# Fitting a Helical Minibinder to an SCP2 Domain

How can a small helical protein grip a surface where exposed hydrocarbon lies among charged side chains and open backbone? It must cover the nonpolar groups without leaving polar ones stripped of water and short of partners. Our target, an SCP2 domain-containing protein from Virgibacillus, poses this problem across helices, loops and a strand.

Target sequence: MLEAGRILQQMNEAINEKSSIIKDMDAVYQFNFKNSDSATYQLVIREENSFVIEGIAEKADCTLHMKTEHFTYLATGKLSGTKAFLSGKLKVEGDMRLAIRLQDLISLYNKQ

Starting binder, 63 residues: MSELERRLEAALERMPEARRNLREQLGRAGRYLSPAEAREIFGERLPEIVETVEEMVAEAEAQ

Predicted structure:
Amino acid sequence: MLEAGRILQQMNEAINEKSSIIKDMDAVYQFNFKNSDSATYQLVIREENSFVIEGIAEKADCTLHMKTEHFTYLATGKLSGTKAFLSGKLKVEGDMRLAIRLQDLISLYNKQ
Amino acid sequence: MSELERRLEAALERMPEARRNLREQLGRAGRYLSPAEAREIFGERLPEIVETVEEMVAEAEAQ
């Protein structure tokens, strides 16, 4: 498992500890990490539960493309999701409002 | 048109890469993003978007 996948698992753990943040939320996020060893993960959110899948299990509502390096900076608060998006370091396909919502979920992890 | 929307348009004029990334990813036929569309999509985060583009302009012009 890539470091980005491990960080994504840790984010998922934080989300489940404060699952009220995903109340009334159904979404499938897909992360396409662009490295020499490309990897795909999904964060699946179903009514106060979330889990991480390696690979593709469901149709994604919001797909994010970025390098693993940039995801690490984003997850640790060293790069804002907004700046990553505007600078082209993060590409978003699908529902942009879900991408904006994801920034709130990442912030939950960052504040630990 | 609000102050934030005016600031956004002015900043994007000076930051064509950010304008291009917005147009390509927001699905508005790639021509332009109106201030009303930006407020609809970004909502309460519009101030953060504007401030971020202005920061990018300042960094680019300081180079």

Structures and effects on binding alike are computed predictions, not measurements. Each design modifies the working design, meaning the best so far, and is compared with it. Residues numbered 82 and above always belong to the target.

## Design 1: R45Q

Binder Arg45, in helix 3, lies against target Ile100 and Gln103 and forms a salt bridge with Asp104. Predicted engagement of the target persists essentially unchanged after R45Q. Gln45 keeps only the Ile100 contact, which suggests that the salt bridge contributes little. We keep the starting design.

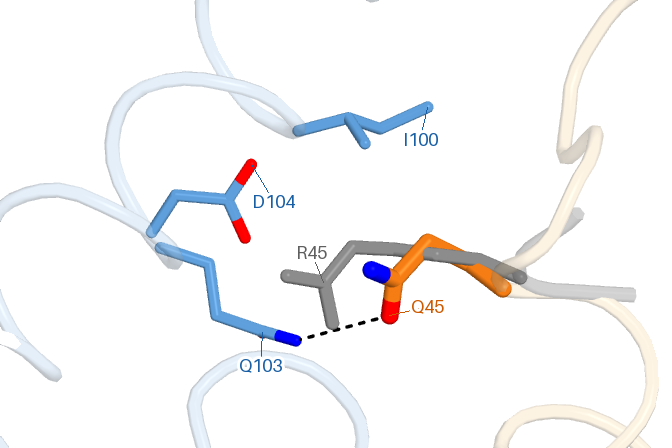
R45Q near target Ile100, Gln103 and Asp104, with the old side chain gray, the new one orange and target residues blue. Each close-up shows one of several predicted models, with close polar atoms joined by dashes; only those that persist from model to model count as bonds in the text.

## Design 2: L22I, Q25I and E40W

In binder helix 2, Leu22 touches target Phe85 and Leu86, while Gln25 touches Phe85 and Lys91 and hydrogen-bonds to the Val92 backbone. Glu40, in helix 3, makes a backbone hydrogen bond with Arg97.

The predicted result is near parity with the working design. Ile22 retains Leu86, Ile25 retains Phe85, and Trp40 only grazes Arg97. Nonpolar coverage may offset the lost hydrogen bonds. Nothing is carried forward.

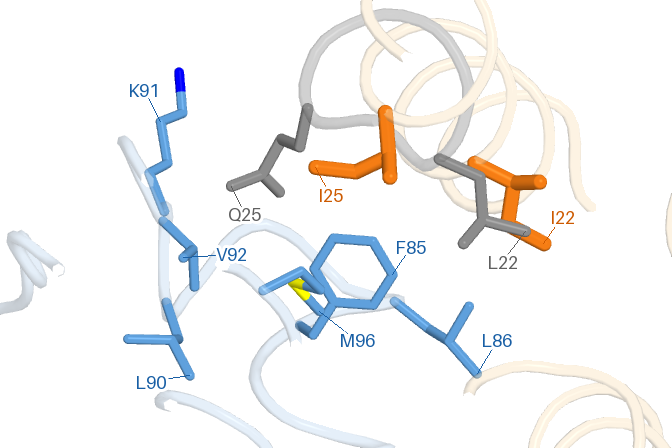
Q25I and L22I near target Phe85, Leu86, Lys91 and Val92.

## Design 3: N21W, I49K and T52S

Binder Asn21 hydrogen-bonds to the backbone of target Leu86. In helix 3, Ile49 touches Thr82, and Thr52 touches Thr82, Lys83 and Leu86.

Predicted binding deteriorates sharply, and no reliable complex emerges. Tryptophan cannot reproduce the amide's bonding geometry, lysine brings charge to a packing position, and serine removes a methyl group. Any could be responsible, and all are dropped.

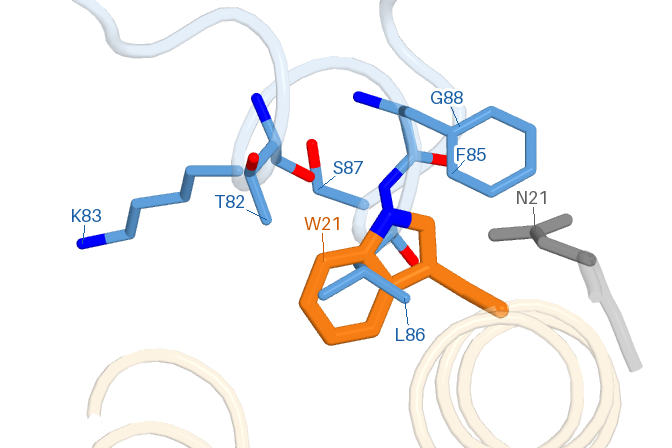
N21W laid onto the earlier design's pose, near target Phe85, Leu86, Ser87 and Gly88.

## Design 4: A18V

Binder Ala18, in helix 2, rests against target Leu86. The predicted effect of A18V on binding is positive. Val18 has the same partner, and its two extra methyl groups probably cover that leucine more fully. This becomes the working design.

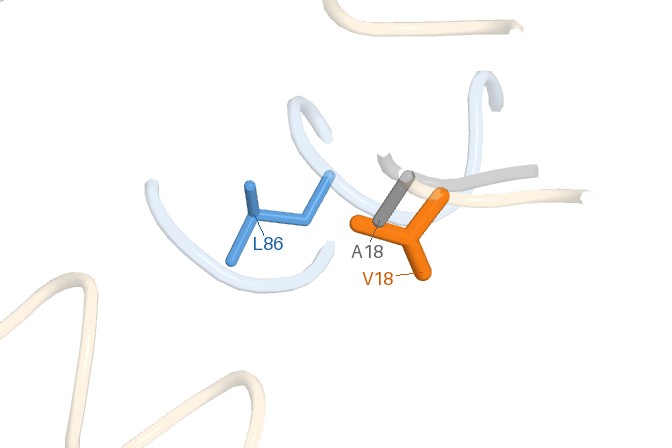
A18V beside target Leu86.

## Design 5: L22F, E24D and E59Q

Binder Leu22 contacts target Phe85 and Leu86, Glu24 has no steady partner, and Glu59 pairs with Lys83. Here's the takeaway: predicted binding falls steeply, with no dependable pose. A rigid ring at 22 may crowd the patch, although the lost charge pair or aspartate's weaker helix preference could also matter. We discard the set.

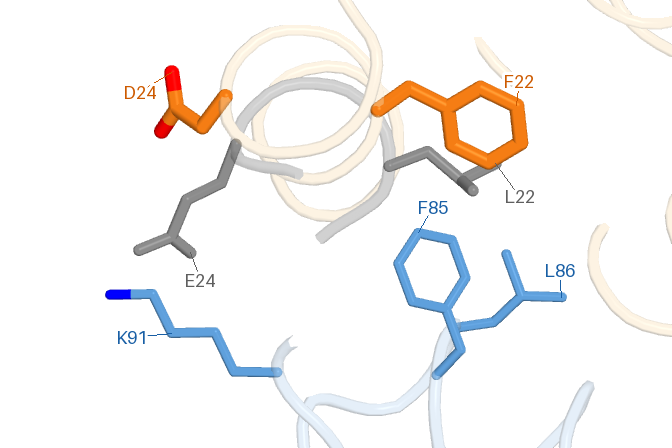
L22F and E24D with target Phe85, Leu86 and Lys91.

## Design 6: R45P, E48D and I49F

In binder helix 3, Arg45 contacts target Ile100 and Asp104, Glu48 hydrogen-bonds to Thr82 and Gln103, and Ile49 grazes Thr82 and Leu86. Against the working design, this trio likely loses on binding.

Pro45 has no steady partner, and Asp48 reaches only Thr82. Phe49 packs against Thr82, Phe85 and Leu86, while binder Leu26 loses Phe85. Proline may distort the helix, or the ring may disturb neighboring packing. None is kept.

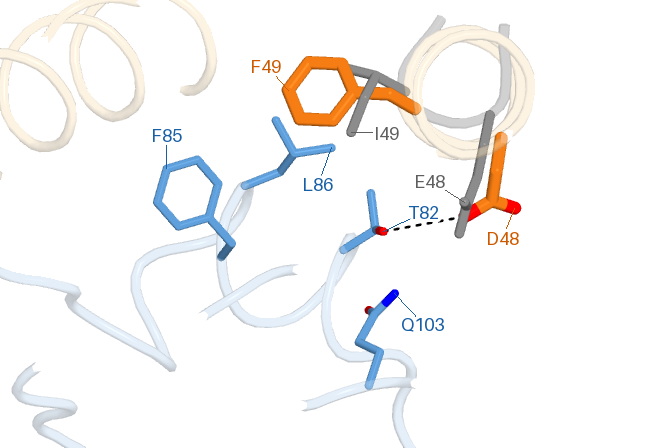
I49F and E48D with target Thr82, Phe85, Leu86 and Gln103.

## Design 7: I41A, V53I and A58E

In binder helix 3, Ile41 brushes target Met96 and Ile100, Val53 touches Leu86, and Ala58 has no steady partner. Modelled engagement stays about level.

Ile53 still meets Leu86, Ala41 and Glu58 make no lasting contact, and binder Leu26 loses Phe85. Exchanging one branched hydrocarbon for another probably preserves the fit at 53. The working design stands.

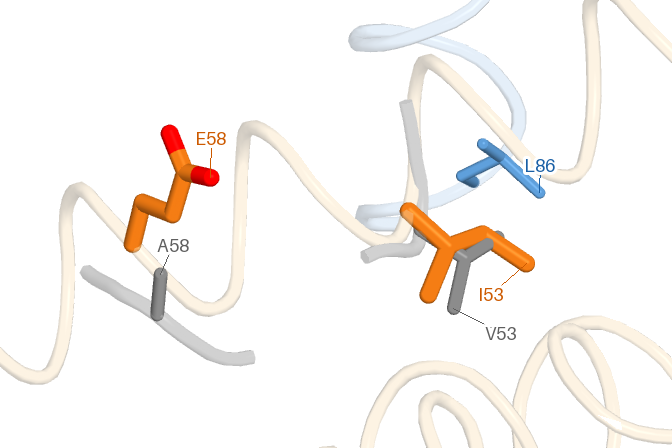
V53I and A58E with target Leu86.

## Design 8: L33H

Binder Leu33 sits in a loop without steady target contact. For L33H, the computed result is parity in binding. His33 also finds no partner, presumably because it is out of reach in this pose. It is not adopted here.

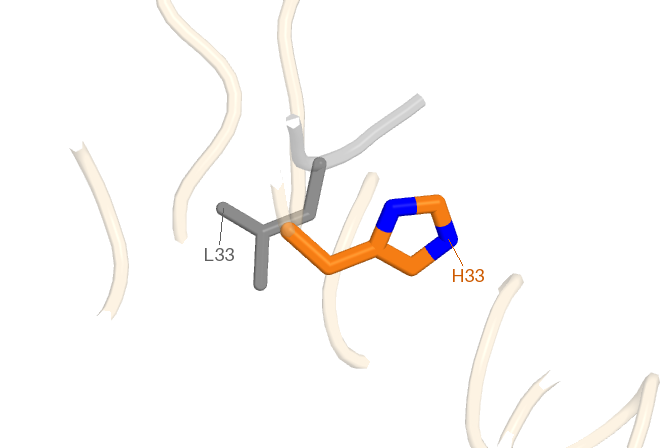
L33H, with no target residue close enough to draw.

## Design 9: V18T, L22Q and F42H

Binder Val18 touches target Leu86, Leu22 touches Phe85 and Leu86, and Phe42 in helix 3 touches Phe85. Predicted binding deteriorates greatly, leaving no trustworthy pose. All three replacements put polar groups against hydrocarbon, where they would likely shed water without gaining hydrogen bonds. We keep none.

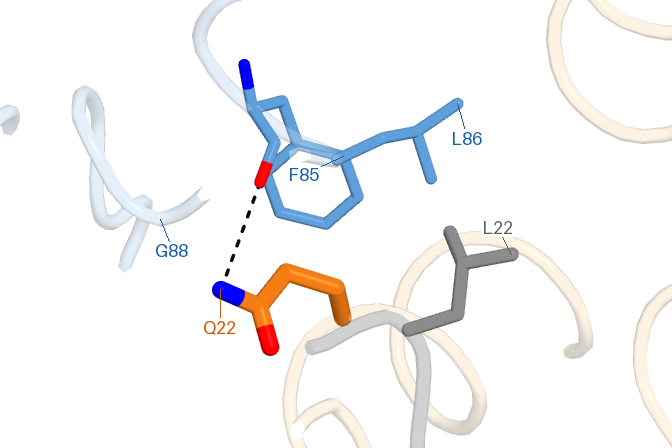
L22Q near target Phe85, Leu86 and Gly88.

## Design 10: R45Q

With Val18 now present, binder Arg45 contacts target Ile100 and pairs with Asp104. The predicted effect of R45Q is neutral. Gln45 retains Ile100; elsewhere, binder Glu55 gains a salt bridge with Lys83 and Leu26 loses Phe85. The Asp104 pairing again seems dispensable, and the working design is unchanged.

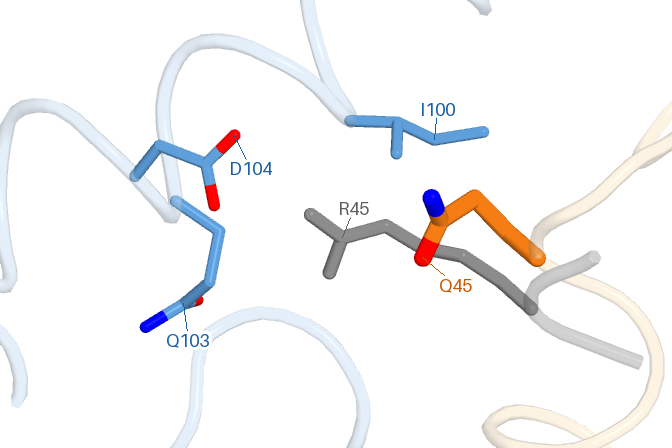
R45Q with target Ile100, Gln103 and Asp104.

## Design 11: R45Q, I49Y and E55Q

Binder Arg45 contacts target Ile100 and Asp104, Ile49 lightly meets Thr82 and Leu86, and Glu55 skims Lys83. The takeaway is that predicted binding weakens.

Gln45 keeps Ile100, and Gln55 has no steady partner. Tyr49 packs against Thr82, Phe85 and Leu86, while binder Leu26 loses Phe85. Since R45Q alone is neutral, suspicion falls on the other two replacements. Both designs with a ring at 49 fare worse despite closer contact there, hinting at crowding. The set is dropped.

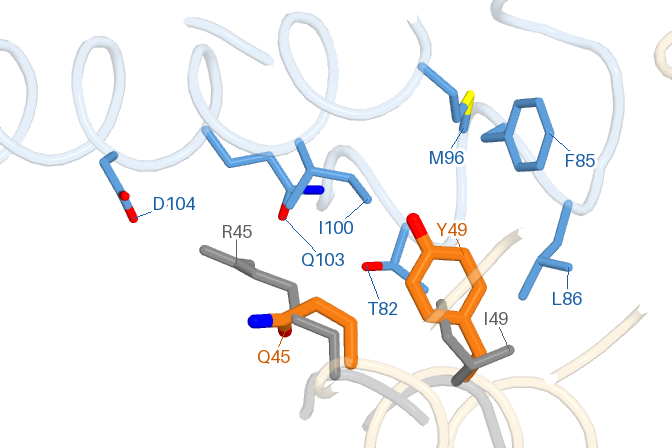
I49Y and R45Q near target Thr82, Phe85, Leu86 and Ile100.

## Design 12: N21Y, L22Y and E24K

Binder Asn21 hydrogen-bonds to the backbone of target Leu86 and Ser87 and touches Gly88. Leu22 meets Phe85 and Leu86, while Glu24 has no steady partner.

This variant likely loses heavily on binding, and its placement is uncertain. Two adjacent rings may be too bulky, and tyrosine probably cannot replace the amide's backbone bonds. The working design stays.

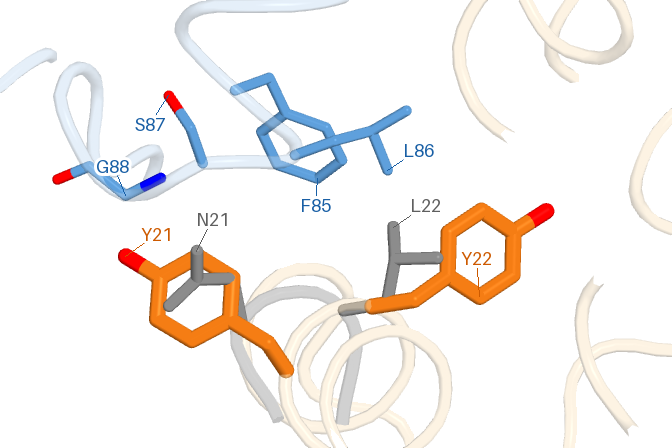
N21Y and L22Y near target Phe85, Leu86, Ser87 and Gly88.

## Design 13: V18R, E24A and E55D

Binder Val18 rests on target Leu86, Glu24 lacks a steady contact, and Glu55 only brushes Lys83. Predicted engagement wanes severely, with no credible pose. A long, charged arginine in place of valine is the likeliest cause, though it is not tested alone. Nothing is retained.

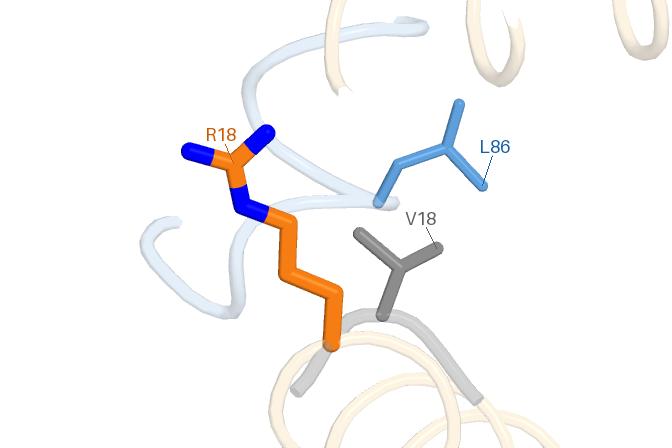
V18R laid onto the earlier design's pose, beside target Leu86.

## Design 14: L22F, Q25T and E48Y

Binder Leu22 touches target Phe85 and Leu86. Gln25 touches Phe85 and Lys91 and bonds to the Leu90 and Val92 backbone, while Glu48 hydrogen-bonds to Thr82 and Gln103.

The computed result is a large loss in binding, without a settled pose. Phe22 again accompanies a collapse, but threonine's shorter reach and the missing carboxylate at 48 are also plausible causes. We discard all three.

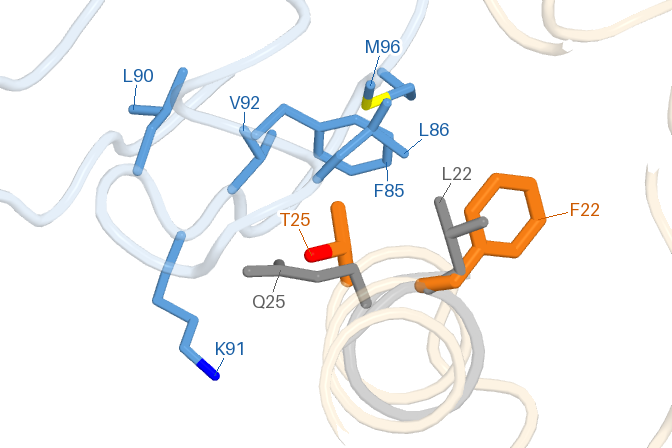
Q25T and L22F near target Phe85, Leu86, Leu90, Lys91 and Val92.

## Design 15: L22K, E24M and E48T

Binder Leu22 covers target Phe85 and Leu86, Glu24 has no lasting contact, and Glu48 bonds to Thr82 and Gln103. Modelled binding deteriorates drastically, and no convincing complex forms. Lysine probably suits the nonpolar patch poorly, and threonine may be too short for glutamate's bonds. The working design remains.

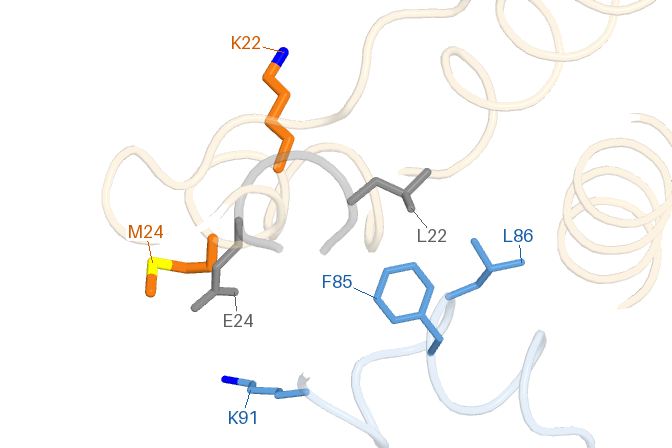
L22K and E24M laid onto the earlier design's pose, near target Phe85, Leu86 and Lys91.

## Design 16: A29M, L33H and G43L

Binder Ala29 in helix 2, Leu33 in the loop and Gly43 in helix 3 all lack steady target contacts. The predicted effect on binding is strongly positive.

Met29 packs against target Met96. His33 touches Asp95 and Met96 and hydrogen-bonds to the Met96 backbone. Binder Arg28 now meets Glu93, and Tyr32 meets Gly94 and Asp95. In exchange, Leu22 loses Phe85, and Gln25 loses Lys91 and its Val92 bond.

Leu43 has no steady partner but may stabilize its helix better than glycine. Because L33H alone is neutral, its new contacts appear to depend on one or both companions, perhaps through a shifted pose. All three are carried forward.

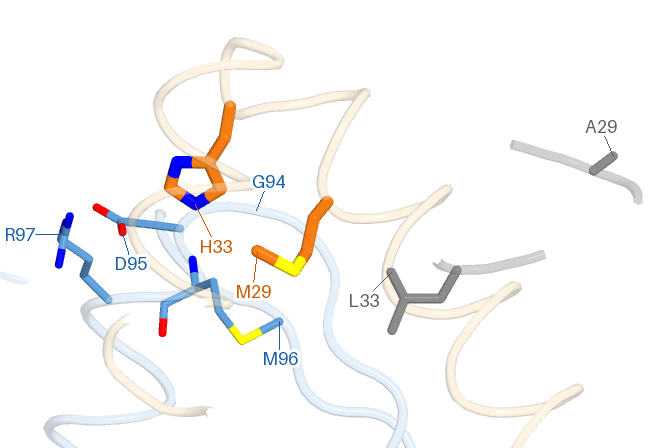
L33H and A29M near target Gly94, Asp95, Met96 and Arg97, with the old binder laid onto the new pose.

## What this target wants

Design 16 is the best overall. It combines A18V, A29M, L33H and G43L, has a confidently modelled interface, and is predicted to bind far better than the start.

Final sequence: MSELERRLEAALERMPEVRRNLREQLGRMGRYHSPAEAREIFLERLPEIVETVEEMVAEAEAQ

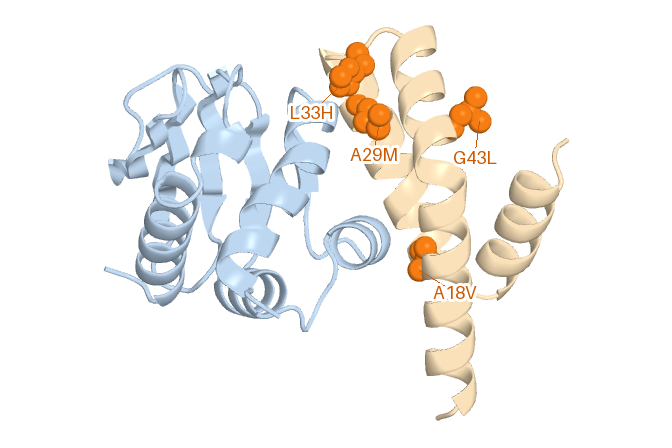
The final complex, with the target pale blue, the binder pale orange and side chains that differ from the start as orange spheres.

The predictions favor compact nonpolar side chains around target Leu86, supplied by binder Val18, Ile49 and Val53 alongside Thr52. Valine at 18 is the only gain traced to a single replacement. Beside this cluster, the amides of Asn21 and Gln25 bond to target backbone, although Gln25 appears replaceable.

They also favor reaching the target loop around Met96, with flexible, nonpolar Met29 and hydrogen-bonding His33, joined by Tyr32 and Ile41. Binder Glu37, Glu40 and Glu44 pair with target Arg97, Glu59 pairs with Lys83, and Glu48 bonds to Thr82, though none is tested alone. Position 45 needs no positive charge.

With the caution that these replacements all come in groups, the predictions disfavor polar or charged side chains at 18 and 22, lysine at 49, aromatic rings at 21, 22 and 49, and proline at 45.